# Lab notebook: a nanobody against a DUF3775 domain-containing protein

The target is the DUF3775 domain-containing protein from a Rhodospirillaceae bacterium. Structures and binding effects alike are computed, not measured: each call on binding rests on how a structure prediction model scored the interface.

Target sequence: MFEIDADKIGFIITKARELETHEVAVEFDHGDDLSREQIDTPSETVTEDDREEDATYEELRSWINAINDDDQCQIVALAWIGRGDFSVDEWAEALGTARQQHNDRTAEYLLGMPLLPNYLEDGLSQFGQSYDN

Starting nanobody, numbered sequentially along the chain: QVQLQESGGGLVQAGGSLRLSCAASGTDFDIYEMGWYRQAPGKEREFVAAIELFGITKYADSVKGRFTISRDNAKNTVYLQMNSLKPEDTAVYYCAVVASPPGRRRLRRYWGQGTQVTVSS

The two are predicted to dock like this:
């Protein structure tokens, strides 16, 4: 059973969407136009910001790093449900995988998903939950 | 500089096996999805397989059950074990990653130069 406070998930969704308006939306295996080579190439869709100077990114990374490991694992598993890697009926498997593979780079992994807020929102929806900011 | 170098391609008979390697340098690769695409003559480059930090793997339907992706983060290397090879697997195989260079947060797509795999009947 999904146990993390949905308002914690809502905080991540809200902050991550602030990042989306300032980031290049590049994904490995879906949806993007594949160029021959993309060395030092600007994003095709949005104005580039230097993410090292993005106070929102650092705030969210620090916040995720500060919550307990089990909550971090539940966030990861929820994102996988929303991304479609696991169905909602496979929650125990998703959470078990996140726990087995848990590491100190979890915040960076999550924030490296350009569509993280969509995945988390879809994951919450599959559990019939909503959040209040 | 982010750089990817493939190796392990070659000529193999149908039913045979090959293992491709991709050595990566220039950033902290263990947090990024890495994997393989391929391109046959006259066709669009297509996804083959990918692996993430938390061990989630994805495969194209055409290779499921025959190909296995793995990674060794200590060596910054991703592997593609290709078994039960068929002539339609003939292609140039490209290693790929979506990553940021050190000191940068902007994500970019990086490709290797490719390695030829030819499967003969």
């Amino acid at each position: 059973m999904f146990e993390i406070d949905a308002d914690k998930i809502g905080f991540i969704i809200t902050k991550a969407r602030e990042l989306e308006t300032h980031e290049v939306a590049v994904e490995f295996d879906h949806g993007d136009d594949l160029s021959r080579e993309q060395i030092d190439t600007p994003s095709e869709t949005v104005t580039e910001d230097d993410r090292e100077e993005d106070a929102t990114y650092e705030e969210l990374r620090s916040w995720i790093n500060a919550i307990n490991d089990d909550d971090q694992c539940q966030i990861v598993a929820l994102a996988w449900i929303g991304r479609g890697d696991f169905s909602v009926d496979e929650w125990a498997e998703a959470l078990g995988t996140a726990r087995q593979q848990h590491n100190d780079r979890t915040a960076e992994y999550l924030l490296g998903m350009p569509l993280l807020p969509n995945y988390l929102e879809d994951g919450l929806s599959q559990f019939g939950q909503s959040y209040d900011n | 500089q982010v750089q990817l170098q493939e190796s392990g391609g070659g000529l193999v008979q149908a039913g045979g096996s090959l293992r491709l390697s991709c050595a990566a340098s220039g950033t902290d690769f263990d947090i990024y999805e890495m994997g393989w695409y391929r391109q046959a003559p006259g066709k669009e480059r297509e996804f083959v397989a990918a692996i993430e930090l938390f061990g989630i793997t994805k495969y194209a339907d055409s290779v499921k059950g025959r190909f296995t992706i793995s990674r060794d983060n200590a060596k910054n290397t991703v592997y593609l074990q290709m078994n039960s090879l068929k002539p339609e697997d003939t292609a140039v195989y490209y290693c790929a990653v979506v990553a940021s260079p050190p000191g940068r947060r902007r994500l970019r797509r990086y490709w290797g130069q490719g390695t030829q795999v030819t499967v003969s009947s």

## 1. I to G at position 56

Record: substitution set I to G at position 56, in CDR2; standing against the best design so far, the starting nanobody: predicted to underperform it by a wide margin. The starting design was kept.

In that design, I56 lay against the target's W80 and F86, a hydrophobic side chain meeting two aromatic rings. The model could not place the mutant reliably on the target, so there were no new contacts to compare. G has no side chain beyond a hydrogen, and the likely cost was the loss of that greasy contact.

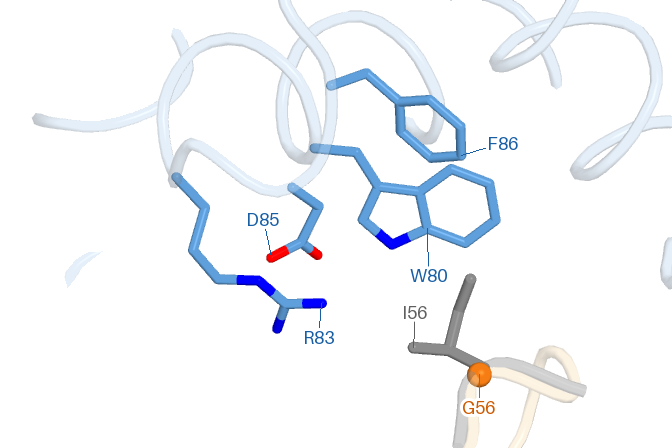
I to G at position 56, with target residues W80, R83, D85 and F86; the old side chain is gray, the new one orange and the target's residues blue. In every panel, a dashed line is a polar contact in that particular model; the text counts only contacts that most of the models share.

## 2. E to L at position 52

In the mutant with E to L at position 52, also in CDR2, recognition of the target was predicted to be far poorer than in the best design so far. The starting design stayed in place.

E52 had formed a salt bridge with the target's R83, and it both hydrogen-bonded to and lay against the target's Y109. The mutant had no dependable predicted pose. L is similar in bulk but carries no charge and cannot hydrogen-bond through its side chain, so it probably left R83 without its partner.

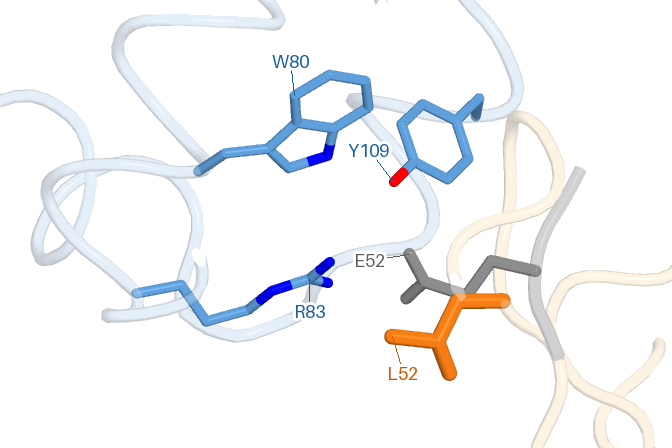
E to L at position 52, laid onto the earlier design's pose, with target residues W80, R83 and Y109.

## 3. G to A at position 35, I to L at position 56, R to N at position 106

From what the model said, G to A at position 35 (CDR1), I to L at position 56 (CDR2) and R to N at position 106 (CDR3) together likely had no real effect on binding. The mutant was not carried forward.

L56 kept the contacts with W80 and F86 and added D85. A35 made no lasting contact, and N106 only grazed the target's E23. The pose moved: the binder's Y32 gained E108, Y109 and G112, while D28 lost its salt bridge with the target's R105, I31 lost its contact with that same residue, and Y37 came away from F28. These gains and losses may have offset one another, but the three substitutions cannot be judged separately.

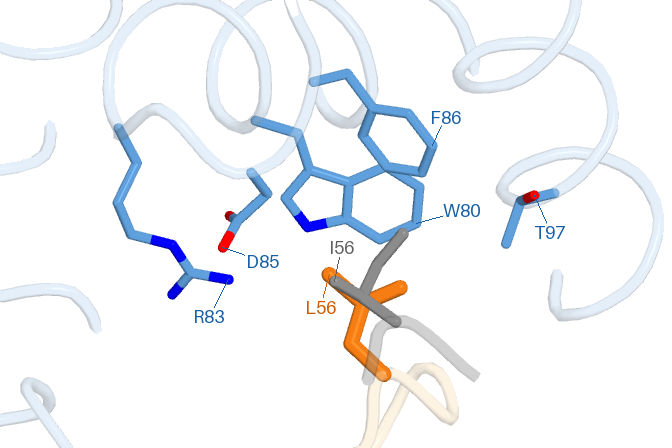
I to L at position 56, with target residues W80, R83, D85, F86 and T97.

## 4. Y to F at position 32

Carrying Y to F at position 32, in CDR1, the binder was predicted to form a stronger interaction with the target than the best design so far. This mutant became the new best.

Y32 had made no steady contact in the starting design. F32 lay against the target's Y109, G112 and M113. F is Y without the hydroxyl, and the less polar ring probably suited this largely nonpolar patch. The gain came despite losses elsewhere: D28 and I31 both let go of the target's R105, K58 lost its salt bridge with D85, and D30 now sat near E108, a like charge. F54 added contacts with H102 and N103.

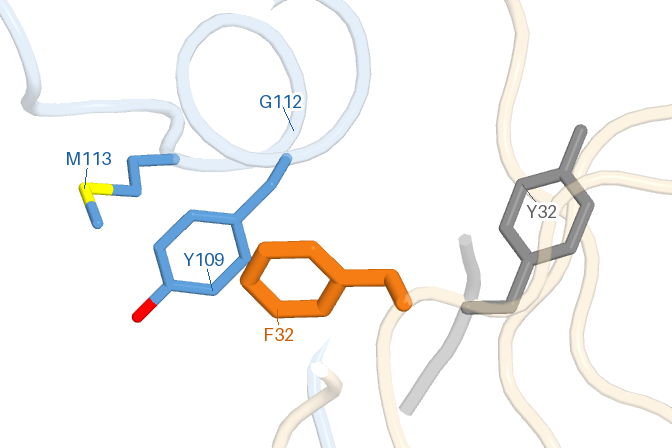
Y to F at position 32, with target residues Y109, G112 and M113.

## 5. F to L at position 54

Record: substitution set F to L at position 54, in CDR2; standing against the best design so far: predicted to outperform it. The mutant was carried forward as the new best.

F54 had touched V76, W80, Q101, H102, N103, T106 and Y109. L54 kept only V76, W80, Q101 and Y109. The pose shifted as well: F32 gained E108, while E33 and Y37 lost F28, and Y37 lost its hydrogen bond to the backbone of D29. A shorter list of contacts does not explain a better result. What can be said is that the side chain stayed hydrophobic and held on to the target's two aromatic residues here, W80 and Y109.

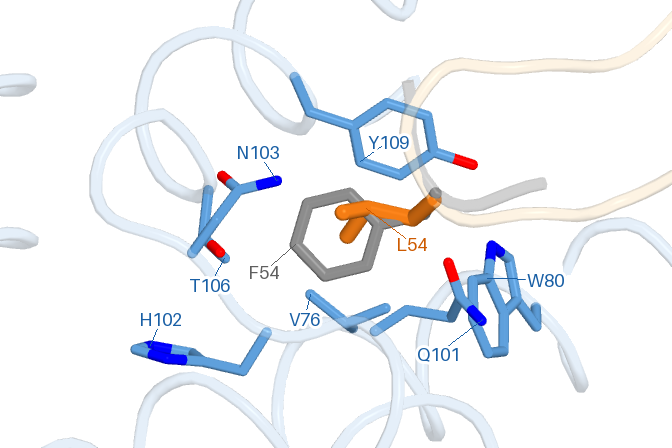
F to L at position 54, with target residues V76, W80, Q101, H102, N103, T106 and Y109.

## 6. F to W at position 32, R to E at position 105, Y to S at position 110

In the mutant with F to W at position 32 (CDR1) and R to E at position 105 and Y to S at position 110 (both CDR3), recognition of the target was predicted to be poorer than in the best design so far. That design was retained.

W32 kept Y109 but lost E108 and G112. The binder's R105 had formed a salt bridge with E23, lain against Y57, L111 and G112, and hydrogen-bonded to the backbone of L111; E105 only brushed Y57 and E58. Position 110 had no steady contact before or after. The pose shifted, and L54 lost W80, I56 lost D85 and R108 lost I39. Placing a negative charge near the acidic E23 and E58 may have hurt, though the set does not isolate it.

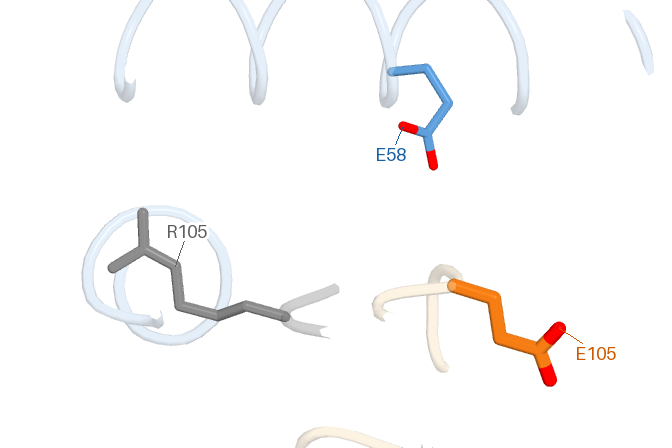
R to E at position 105, with the old binder laid onto the new pose, and target residue E58.

## 7. R to Y at position 105

From what the model said, R to Y at position 105 in CDR3, made alone, likely diminished binding. The best design so far did not change.

Y105 still lay against E23, Y57 and L111, added L19, and kept the hydrogen bond to the backbone of L111. It lost the salt bridge with E23 and the contact with G112, and the pose shifted. Y is large and can hydrogen-bond, but it has no positive charge to answer E23, which is the likeliest reason for the drop.

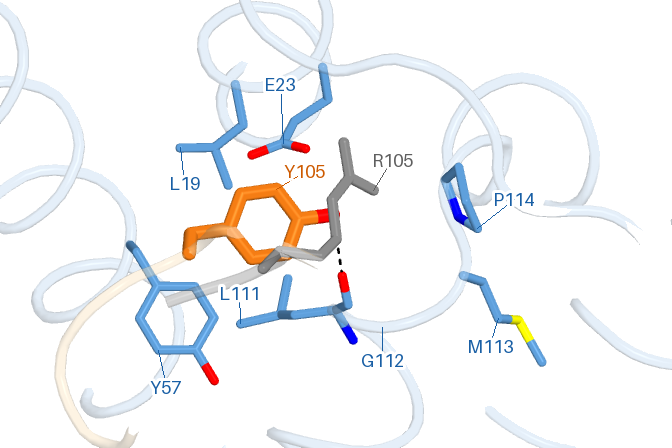
R to Y at position 105, with target residues L19, E23, Y57, L111, G112, M113 and P114.

## 8. E to I at position 52

Carrying E to I at position 52 in CDR2, the binder was predicted to form a far weaker interaction with the target than the best design so far, which was kept.

E52 still held its salt bridge with R83 and its hydrogen bond to Y109 in that design. With I there, the model again found no dependable pose. Like L at this position, I is hydrophobic and uncharged, so the same loss of a partner for R83 is the probable cause.

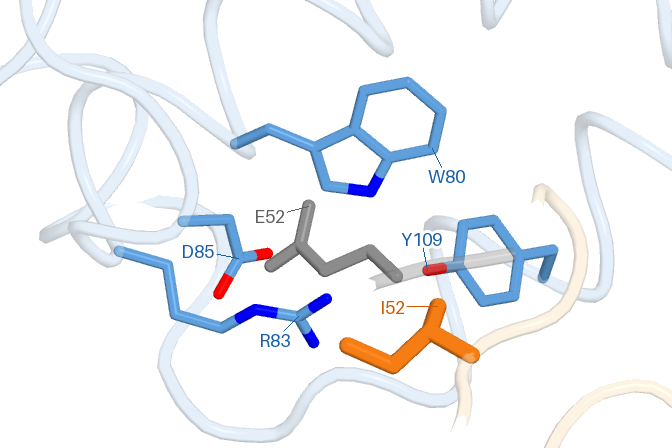
E to I at position 52, with target residues W80, R83, D85 and Y109.

## 9. L to I at position 54

Record: substitution set L to I at position 54, in CDR2; standing against the best design so far: predicted to underperform it by a wide margin. L54 was kept.

I54 retained W80, Q101 and Y109 but lost V76. The pose shifted: F32 exchanged E108 for M113, I56 lost D85, and the binder's R105 gained a hydrogen bond to the backbone of P114. L and I have the same number of atoms and similar greasiness, differing in where the chain branches, so shape may matter here. Still, these modest changes in contact do not account for so large a fall.

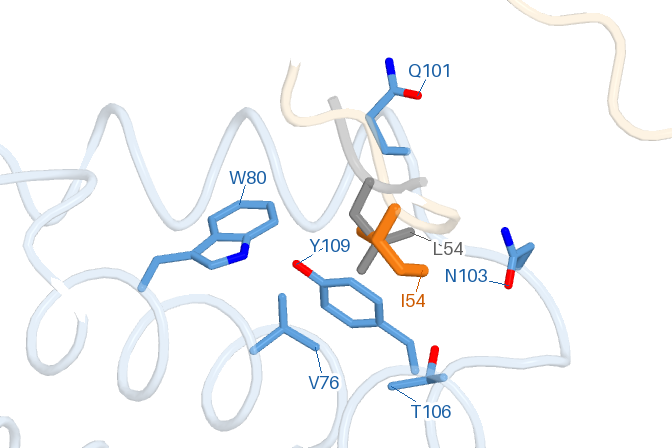
L to I at position 54, with target residues V76, W80, Q101, N103, T106 and Y109.

## 10. F to I at position 29, E to D at position 52, L to I at position 54

In the mutant with F to I at position 29 (CDR1) and E to D at position 52 and L to I at position 54 (both CDR2), recognition of the target was predicted to be far poorer than in the best design so far. Nothing was carried forward.

No trustworthy pose emerged. F29 had made no steady contact, whereas E52 and L54 both had. D keeps the negative charge of E on a shorter side chain, which may reach R83 less well. But L to I at position 54 had already fared badly alone, so the share due to D52 remains unknown.

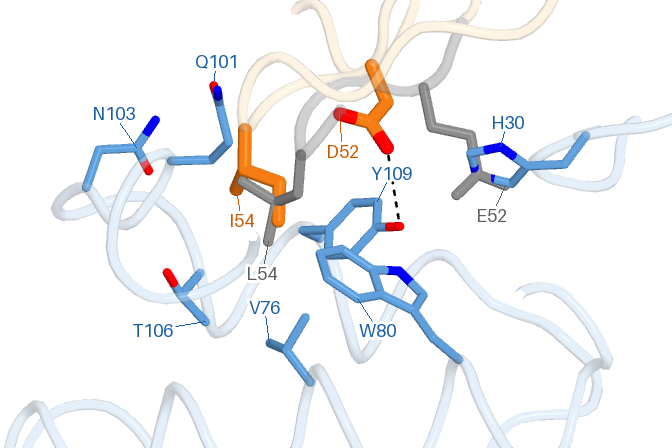
L to I at position 54 and E to D at position 52, with target residues H30, V76, W80, Q101, N103, T106 and Y109.

## 11. R to D at position 105

From what the model said, R to D at position 105 in CDR3 likely diminished binding severely. The best design so far kept its R.

D105 only grazed Y57, giving up the salt bridge with E23, the contacts with L111 and G112, and the hydrogen bond to the backbone of L111. The pose shifted; K58 gained a salt bridge with D85, and R108 lost I39. Reversing the charge beside E23 probably replaced attraction with repulsion.

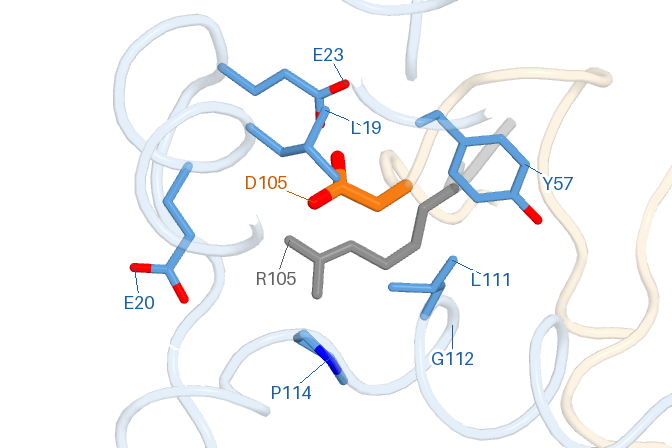
R to D at position 105, with target residues L19, E20, E23, Y57, L111, G112 and P114.

## 12. D to N at position 30, V to I at position 98, L to Q at position 107

Carrying D to N at position 30 (CDR1) and V to I at position 98 and L to Q at position 107 (both CDR3), the binder was predicted to form a stronger interaction with the target than the best design so far. All three substitutions were carried forward.

D30 had paired with the target's R105 but sat near the like-charged E108. N30 hydrogen-bonded to R105 and lay against E108; being neutral, it probably eased that repulsion. I98 touched V26, where V98 had made no steady contact. Q107 kept G112 and added a hydrogen bond to its backbone. In the shifted pose, Y37 and W111 gained L34, and F32 exchanged E108 for M113, while R108 lost I39. The credit cannot be divided among the three.

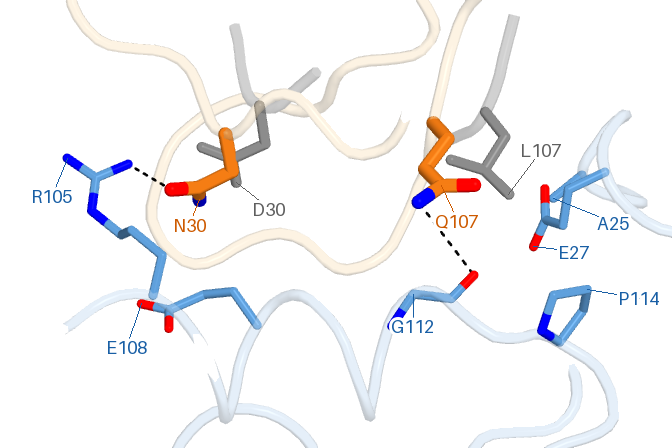
L to Q at position 107 and D to N at position 30, with target residues A25, E27, R105, E108, G112 and P114.

## 13. L to D at position 54

Record: substitution set L to D at position 54, in CDR2; standing against the best design so far: predicted to underperform it by a wide margin. L54 stayed.

L54 had lain against V76, W80, Q101 and Y109. The mutant had no reliable pose. D is small and charged, and was probably a poor match for a spot lined by V76 and two aromatic residues.

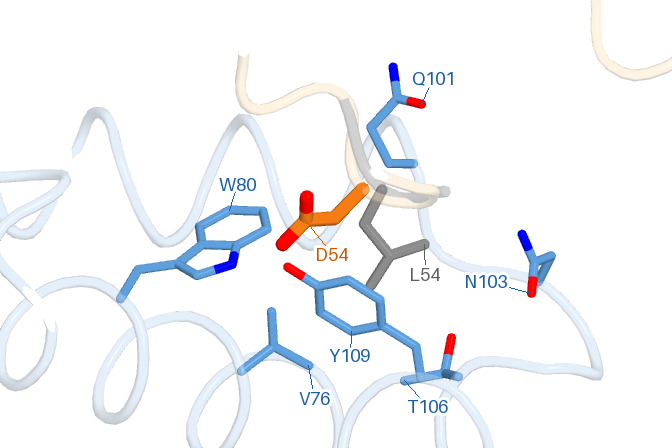
L to D at position 54, laid onto the earlier design's pose, with target residues V76, W80, Q101, N103, T106 and Y109.

## 14. Q to E at position 107

In the mutant with Q to E at position 107, in CDR3, recognition of the target was predicted to be poorer than in the best design so far. Q107 was kept.

E107 lost the hydrogen bond to the backbone of G112 and only skimmed V26, L111 and G112. R108 also lost P42. The two side chains are nearly the same size, so the added negative charge is the likely problem.

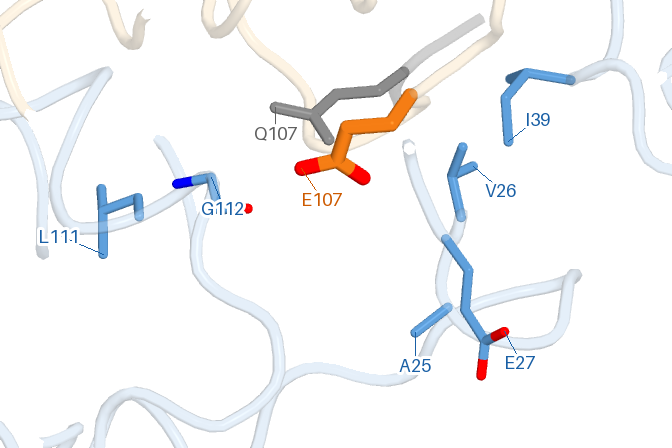
Q to E at position 107, with target residues A25, V26, E27, I39, L111 and G112.

## 15. I to M at position 56, K to N at position 58, R to I at position 104

From what the model said, I to M at position 56 and K to N at position 58 (both CDR2) with R to I at position 104 (CDR3) likely diminished binding. The best design so far was left unchanged.

M56 kept W80, D85 and F86. N58 lost the contact with H30 and the salt bridge with D85; I104 lost the salt bridge with D54 and lay against D50 and R51 instead. The pose shifted, and W111 lost L34. Removing two positive charges that faced acidic residues probably cost the most, but the set does not prove it.

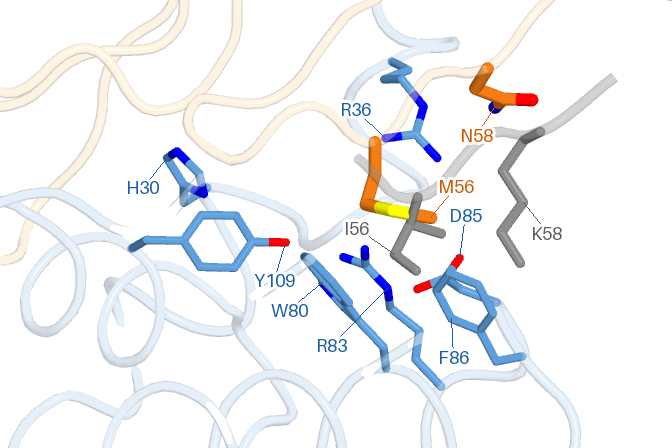
I to M at position 56 and K to N at position 58, with target residues H30, R36, W80, R83, D85, F86 and Y109.

## Final design and what this target wants

The overall best was the mutant from trial 12, predicted to be far better than the starting nanobody. It carries N30, F32, L54, I98 and Q107.

Final sequence: QVQLQESGGGLVQAGGSLRLSCAASGTDFNIFEMGWYRQAPGKEREFVAAIELLGITKYADSVKGRFTISRDNAKNTVYLQMNSLKPEDTAVYYCAVIASPPGRRRQRRYWGQGTQVTVSS

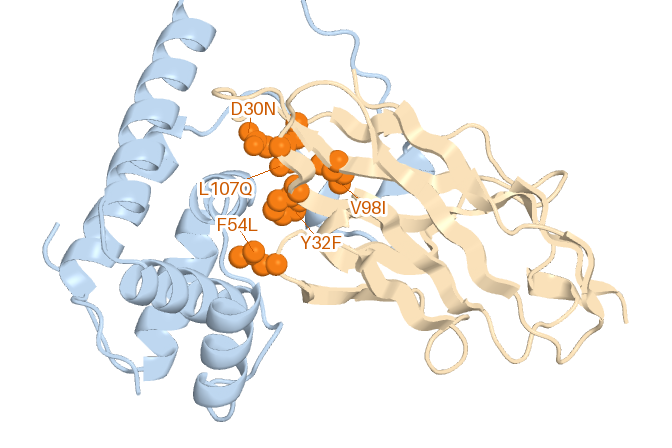
The whole final complex, with the target pale blue, the binder pale orange and the side chains that differ from the start shown as orange spheres.

The predictions favor a CDR2 that pairs one negative charge with hydrophobic neighbors. Position 52 wants E, facing the target's R83 and Y109; L and I both failed there, and D remains unresolved. Position 54 wants L against V76, W80 and Y109: F was workable but weaker, while I and D were much worse. Position 56 needs a hydrophobic side chain for W80 and F86. G was very poor, and L and M kept the contacts, though both were tried only in company.

In CDR1, F at position 32 was favored over Y beside Y109, G112 and M113; W remains unresolved. N at position 30 came in with a successful set, so its own value is unproven, as is that of I98.

In CDR3, position 105 wants R. In the final model it hydrogen-bonds to the backbones of L19, L111, M113 and P114; Y was worse and D far worse. Nearby, R106 pairs with E23 and D50, R104 with D54, and, from CDR2, K58 with D85. This suggests keeping positive charge opposite the target's acidic residues, though positions 58, 104 and 106 were never tested alone. At position 107, Q was favored over E.

What to avoid, on these predictions, is negative charge at 105 or 107, a polar or missing side chain in the CDR2 hydrophobic contacts, and the loss of E52.